Antibody Fv substitutions against a DUF2283 protein

The target is a DUF2283 domain-containing protein from Oscillatoriales.

Target sequence (residues unprefixed): MKIFIKFNSEGKIISISKLRFMPEGMEHPYGILEENEDVIEVPLTEELMQIETVELHDTYQIDIETKQLVKKT

Starting Fv (heavy chain H: and light chain L:, each numbered sequentially): VH: EVQLLESGPGLVKPSQTLSLTCTVSGGSISNYSYLWSWIRQHPGKGLEWIGYIHYSGSAKYNPSLKSRVAMSVDTSKNQFSLTLSSVTAADTAVYYCARVIDEDMRLDIWGQGTLVTVSS VL: DIQMTQSPSSLSASVGDRVTIACRASQSGDGDLNWYQQKPGKAPKLLIYAASSLESGVPSRFSGSGSGTDFTLTISSVRPEDFATYFCQQEYDLVITFGQGTKVDIK

The predicted pose of the binder on its target:
Amino acid sequence: MKIFIKFNSEGKIISISKLRFMPEGMEHPYGILEENEDVIEVPLTEELMQIETVELHDTYQIDIETKQLVKKT
Amino acid sequence: EVQLLESGPGLVKPSQTLSLTCTVSGGSISNYSYLWSWIRQHPGKGLEWIGYIHYSGSAKYNPSLKSRVAMSVDTSKNQFSLTLSSVTAADTAVYYCARVIDEDMRLDIWGQGTLVTVSS
Amino acid sequence: DIQMTQSPSSLSASVGDRVTIACRASQSGDGDLNWYQQKPGKAPKLLIYAASSLESGVPSRFSGSGSGTDFTLTISSVRPEDFATYFCQQEYDLVITFGQGTKVDIK
């Protein structure tokens, strides 16, 4: 399984995608991104495998400097 | 409402190539969350997975059939297809197409199935 | 490859009986287990996904449980429309495999 998160330039999470099959050579599933959008692949953890977009958006954000998933304070 | 419908010849002669097409309606085949699968069921038997294809054209096949199977997608017609080469009577089955949810590999929507008989 | 073995291969039940079907995998799969119902002359229909989650529109008398290699489908009180063949299914290394099926007949 691979897990991807799309986010905006403010670090706000737009969606999570969880895929078992990923075509060779495809970097991420989202196709052409808007100019203010970016994507990261995140580590497989039990929490991320179970979490849905709404809970992820409400609980987490992306640190734009490090491009890492962090909890909101 | 997404629906899948199998089409193709119901009778194929031994040593020929079986060709089937699945037409997807009520939704787009070009969706990264889905895979598009063929499954068959021999008379009075269980289900055998044949393979699935991503709308990009990337596919995975059952290792037991891999040497004889090819799948393709036509996004402009909202269709995906199966070919099975060098058929024998052992390939007589009902053939289903189905949608796979890529997250957990469940088959949530199935076509009605089409019987293919391999006979002289 | 993963092998999926269902038990029993067939059973007879009266309306109102509790029915239990087991599915055993030869090794732990990459995905969770899914269950399908198939009536004669019809396509299979998804019942349970992720071992225990009910598909939309499936009656609550159906439930699934288990983890690792041992899984169970339960019908708490079987109804006339539940007489069918049931299949488990899992994925390992991107390969999909079905169990051989369990036929549930009316007694």

All structures and changes in binding here are predictions, not measurements.

The first step puts glutamine in place of H:Leu35, tyrosine in place of H:Asp104, leucine in place of H:Met105 and proline in place of L:Glu91. It ranks far worse than the start, with no reliable binding pose. Originally H:Leu35 lies against Phe21, while Arg20 rests on H:Met105 and forms a salt bridge with L:Glu91. Losing the greasy contact or the charge pair could be responsible.

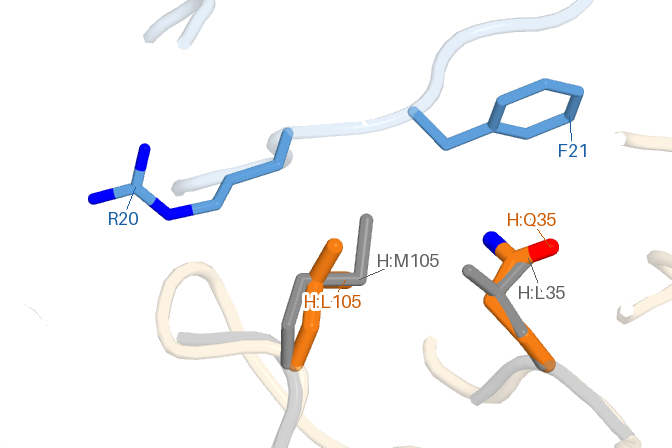
Leucine at H:105 and glutamine at H:35 are overlaid on the earlier pose near Arg20 and Phe21, with old side chains gray, new ones orange and target residues blue. In every panel, a dashed line is a polar contact in that particular model; the text goes by what most predictions agree on, which may be fewer bonds.

Next come aspartate in place of H:Tyr32, threonine in place of H:Ser33, isoleucine in place of H:Ser58 and histidine in place of H:Asp104. The modelled interaction gets much weaker, and its geometry is uncertain. In CDR-H1, H:Tyr32 covers Pro29 and Tyr30, which a small carboxylate probably does poorly, though any of the four could contribute.

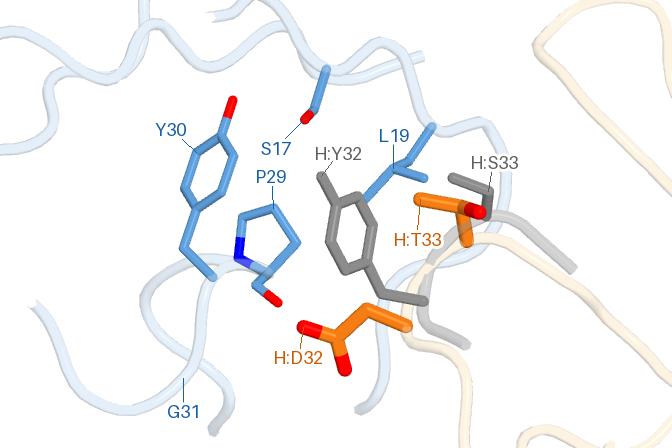
Aspartate at H:32 and threonine at H:33 are overlaid on the earlier pose near Leu19, Pro29 and Tyr30.

With phenylalanine in place of H:Tyr52, leucine in place of H:Ser58, lysine in place of H:Ala59 and tyrosine in place of H:Asp102, the design underperforms badly in silico. The parent's H:Asp102, in CDR-H3, nestles against Leu19 and Phe21 and hydrogen-bonds to the backbone of Arg20 and Phe21. A bulky ring may not fit there, but the variant has no dependable pose to inspect.

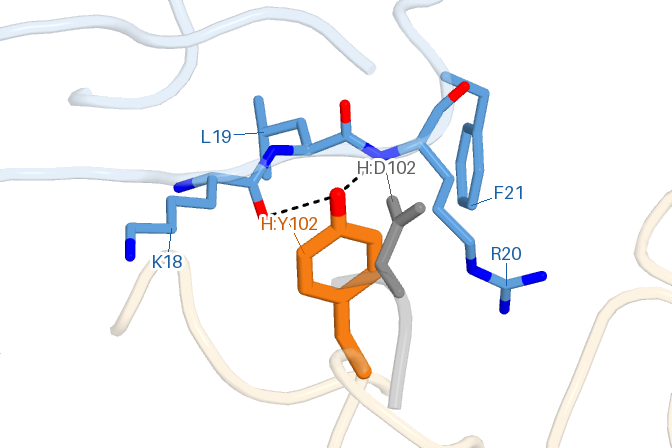
Tyrosine at H:102 is shown with Leu19, Arg20 and Phe21.

Another step combines tyrosine in place of H:His54, threonine in place of H:Ser56, isoleucine in place of H:Asp102 and tryptophan in place of H:Asp104. It is far inferior by the score and cannot be placed with confidence. Isoleucine has no side-chain hydrogen bonds to offer, and the substitution of H:His54 also alters a CDR-H2 contact with Phe21, Pro23 and Met26.

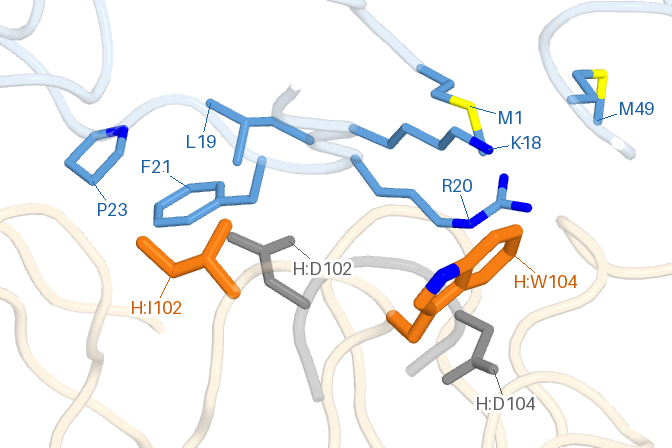
Isoleucine at H:102 and tryptophan at H:104 appear with Lys18, Leu19, Arg20 and Phe21.

Tryptophan in place of H:Ser33, lysine in place of H:Tyr52, glutamate in place of H:Asp102 and aspartate in place of L:Gly31 together rank far worse. The pose is again unresolved. Glutamate keeps the charge but may overreach the target backbone, while lysine removes an aromatic neighbour of Phe21.

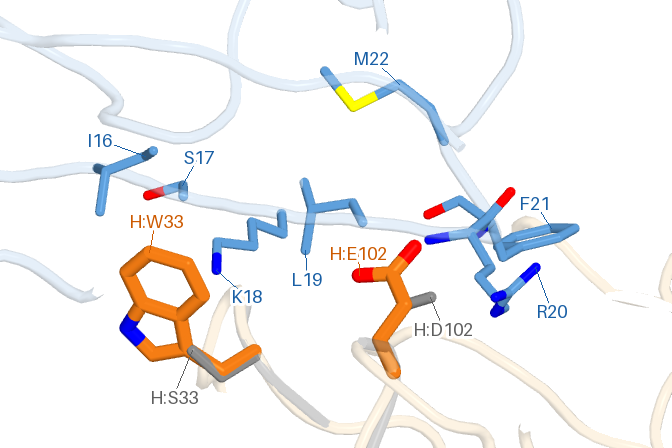
Glutamate at H:102 and tryptophan at H:33 are overlaid on the earlier pose beside Leu19, Arg20 and Phe21.

The following variant has phenylalanine in place of H:Tyr32, tyrosine in place of both H:His54 and H:Ser58, and isoleucine in place of H:Asp102. The modelled interaction weakens sharply, with no trustworthy pose. Besides the lost polar group at H:102, a tyrosine might crowd the spot where little H:Ser58 meets Phe21 and Pro23.

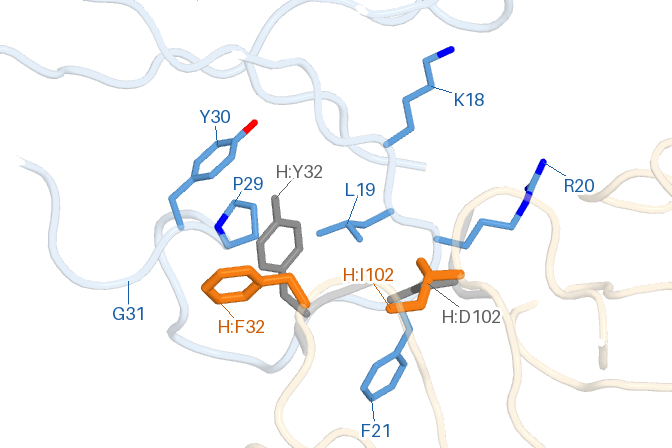
Phenylalanine at H:32 and isoleucine at H:102 are overlaid on the earlier pose near Arg20, Phe21, Pro29 and Tyr30.

Phenylalanine in place of H:His54, leucine in place of H:Ser58, methionine in place of H:Ala59 and glutamine in place of L:Glu91 give a design that underperforms in silico. Its placement is uncertain. It adds bulk around Phe21 and neutralizes the salt-bridge partner of Arg20, and these effects cannot be separated.

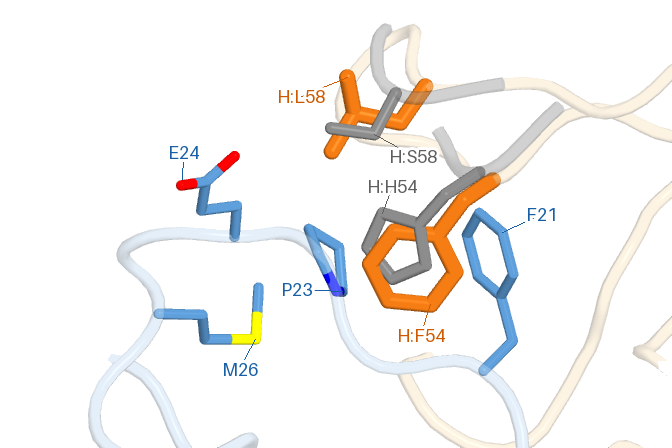
Phenylalanine at H:54 and leucine at H:58 are shown with Phe21, Pro23 and Met26.

Glycine in place of L:Leu94 ranks about level with the parent sequence and is not kept. This CDR-L3 position loses its contacts with Arg20 and Phe21, and H:His54 also comes off Phe21. The leucine seems to contribute little despite touching both.

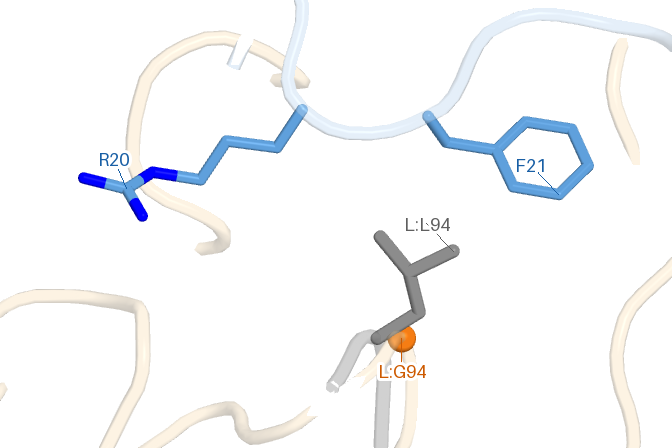
Glycine at L:94 is shown with Arg20 and Phe21.

Then come threonine in place of H:Ser33, serine in place of H:Asp102, histidine in place of H:Glu103 and arginine in place of L:Glu91. The result is inferior by the score and lacks a credible pose. The parent's two glutamates pair with Lys18 and Arg20, respectively. Removing both acids and setting an arginine opposite Arg20 plausibly spoils the charge match.

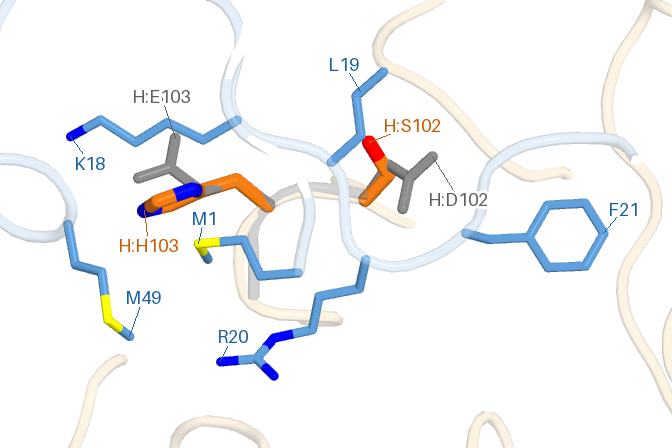
Serine at H:102 and histidine at H:103 are overlaid on the earlier pose near Lys18, Arg20 and Phe21.

Leucine in place of H:Asp102, alone, makes the modelled interaction much weaker. This single substitution is enough to leave the pose undefined. Leucine is roughly aspartate's shape, so the likely problem is that it cannot hydrogen-bond through its side chain to the backbone around Arg20 and Phe21.

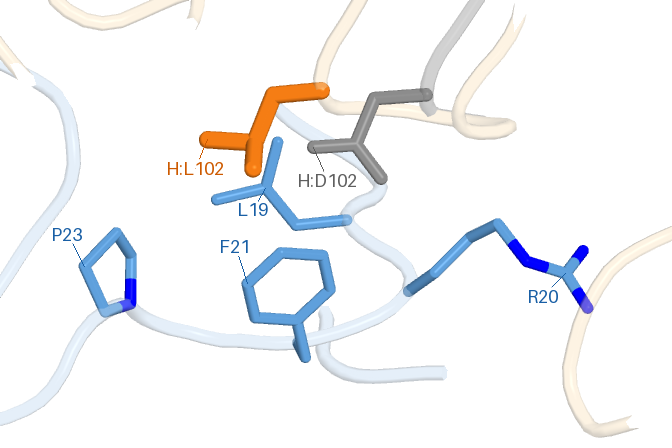
Leucine at H:102 appears with Leu19, Arg20 and Phe21.

With leucine in place of H:Lys60, the ranking hardly moves, and the parent sequence stands. Either side chain only grazes Phe21 from CDR-H2, so the added hydrophobicity apparently has little to act on.

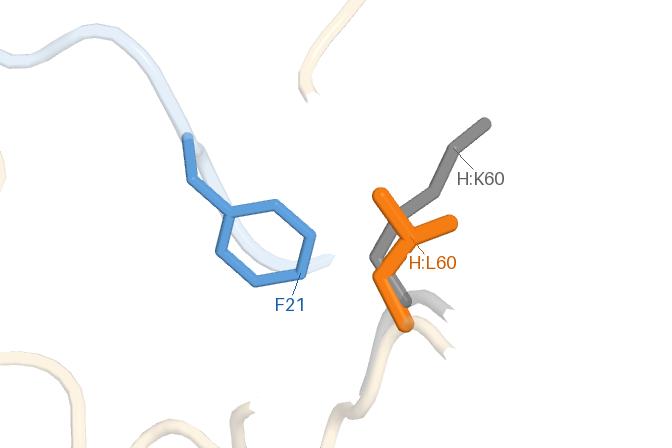
Leucine at H:60 is shown with Phe21.

Valine in place of L:Asp30 performs much like the parent in silico and is not carried forward. A backbone hydrogen bond from this CDR-L1 position to Arg20 fades to a glancing contact, while L:Asp32 gains a salt bridge to the same arginine, perhaps compensating.

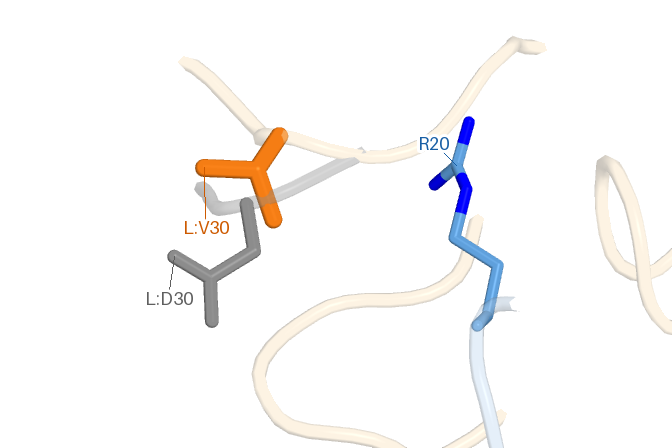
Valine at L:30 is shown with Arg20.

Asparagine in place of H:Asp102 ranks better and becomes the parent sequence. It keeps the packing against Leu19 and Phe21, the main-chain pairing with Arg20, and the hydrogen bonds to the backbone of Arg20 and Phe21. Unchanged contacts do not explain the gain. Possibly a neutral amide, which both donates and accepts hydrogen bonds, is easier to bury than a carboxylate.

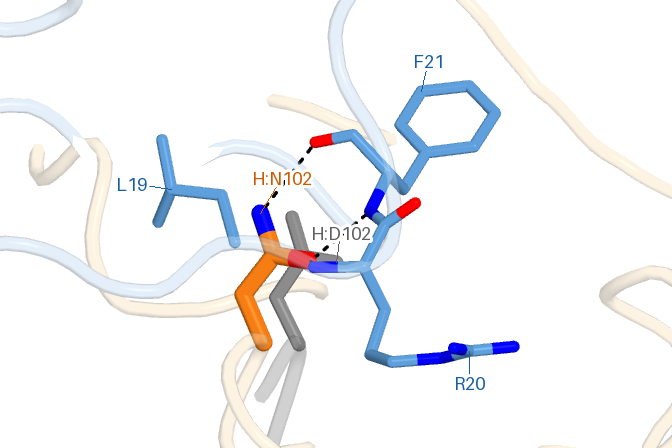
Asparagine at H:102 is shown with Leu19, Arg20 and Phe21.

Onto this go histidine in place of both H:Tyr32 and H:Tyr55, phenylalanine in place of H:His54 and lysine in place of L:Ser53. The modelled interaction gets much stronger, and all four pass into the parent sequence. H:His32 retains the tyrosine's contacts with Ser17, Pro29 and Tyr30, adds Leu19, and makes hydrogen bonds to Ser17 and the Pro29 backbone. H:Phe54 covers Phe21, Pro23 and Met26 as the histidine did, with a less polar ring that should suit this patch. H:His55 loses a faint contact with Pro29, and L:Lys53 just brushes Glu52. The first two positions look most relevant, but no single substitution can be credited.

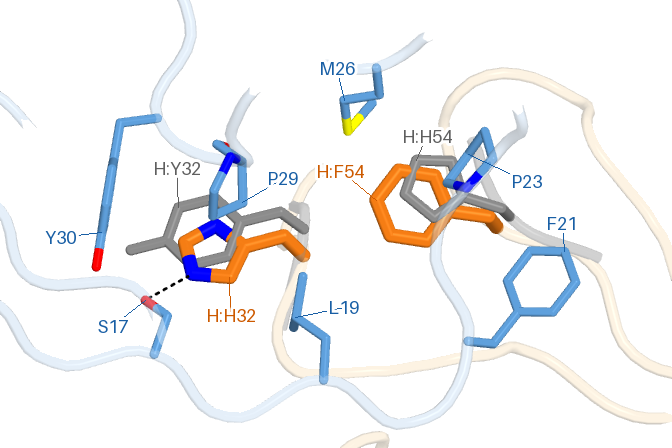
Histidine at H:32 and phenylalanine at H:54 appear with Ser17, Leu19, Phe21, Pro23, Met26, Pro29 and Tyr30.

Leucine in place of H:Met105 is about equal by the score and is not adopted. Both residues lie against Arg20, which now also contacts L:Leu94. Either hydrophobic side chain seems adequate here, suggesting that this substitution was not what hurt the first step.

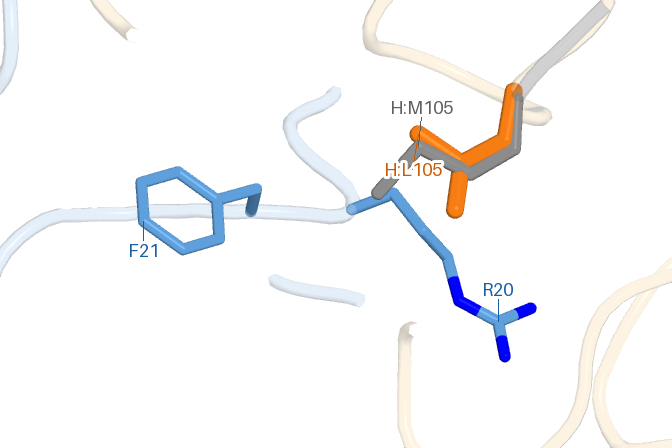
Leucine at H:105 is shown with Arg20 and Phe21.

A variant with leucine in place of each of H:Tyr52, H:Phe54 and H:Asp104, plus glycine in place of H:Ala59, underperforms heavily in silico. H:Leu52 scarcely reaches Phe21, and H:Leu54 keeps only Pro23. H:His32 picks up Met26 but loses Tyr30 and both hydrogen bonds. Removing two rings around Phe21 may unsettle the neighbouring loop as well.

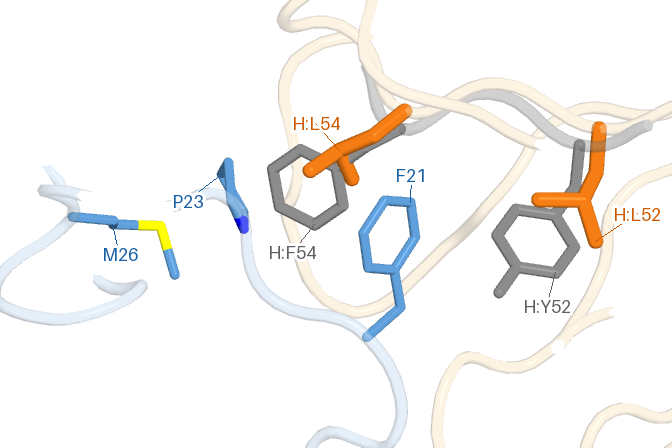
Leucines at H:54 and H:52 are shown with Phe21, Pro23 and Met26.

Glycine in place of both H:Leu35 and H:Asn102, lysine in place of H:Ser58 and threonine in place of H:Ala59 rank far worse, leaving no convincing pose. All four positions border Phe21. The glycines remove packing and a polar side chain, and may also loosen the binder's backbone.

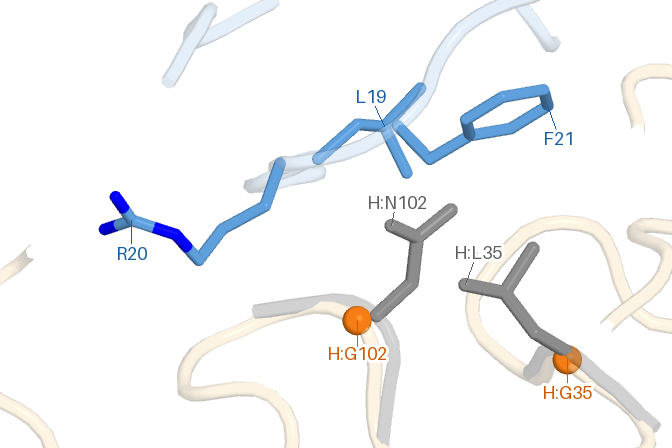
Glycines at H:102 and H:35 are overlaid on the earlier pose near Leu19, Arg20 and Phe21.

With leucine in place of H:Phe54 as the only substitution, the design is far inferior by the score. Leucine still meets Phe21 and Pro23 but no longer Met26, and a new contact between L:Leu94 and Arg20 does not make up the difference. Hydrophobicity alone seems insufficient without a ring's breadth.

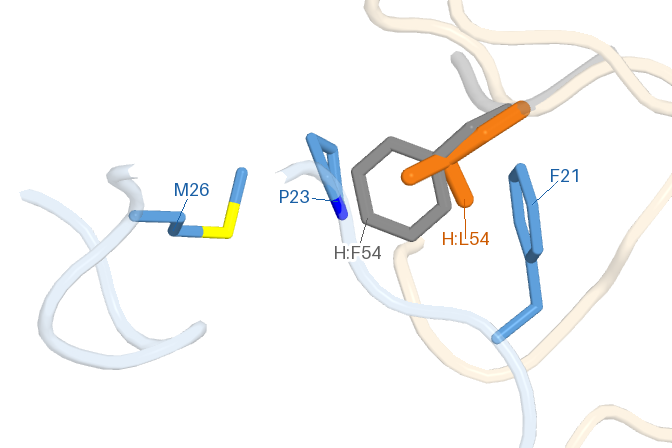
Leucine at H:54 is shown with Phe21, Pro23 and Met26.

The best design overall carries H:His32, H:Phe54, H:His55, H:Asn102 and L:Lys53. It ranks far better than the start, and its interface is predicted with confidence.

Final sequence: VH: EVQLLESGPGLVKPSQTLSLTCTVSGGSISNHSYLWSWIRQHPGKGLEWIGYIFHSGSAKYNPSLKSRVAMSVDTSKNQFSLTLSSVTAADTAVYYCARVINEDMRLDIWGQGTLVTVSS VL: DIQMTQSPSSLSASVGDRVTIACRASQSGDGDLNWYQQKPGKAPKLLIYAASKLESGVPSRFSGSGSGTDFTLTISSVRPEDFATYFCQQEYDLVITFGQGTKVDIK

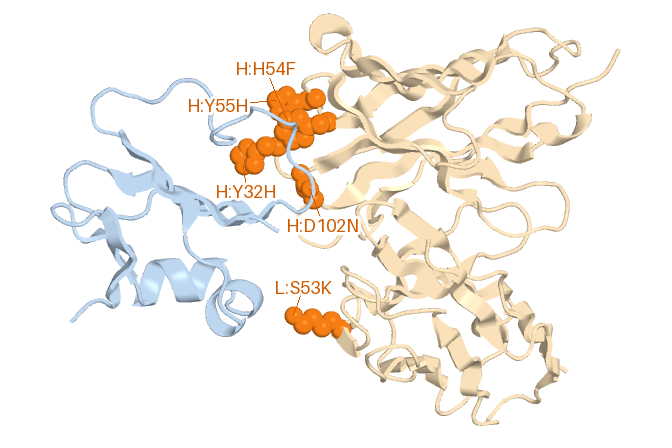
The final complex has the target in pale blue, the binder in pale orange and side chains that differ from the start as orange spheres.

The predictions favor a binder that grips the end of the Ser17 to Leu19 strand and the loop beyond it. H:102 wants a compact polar side chain against the backbone of Arg20 and Phe21, with asparagine preferred to aspartate. H:54 wants a ring spanning Phe21, Pro23 and Met26. Leucine should be avoided at both. Histidine at H:32 appears well suited to Ser17 and the Pro29 backbone, though it is never tested alone.

On the weaker evidence of combined substitutions, the predictions also favor keeping H:Leu35, H:Tyr52 and a small H:Ser58 around Phe21, with H:Glu103 and L:Glu91 facing Lys18 and Arg20. Crowding that pocket or removing those acids looks risky, whereas H:60, H:105, L:30 and L:94 each tolerate the single substitution tried.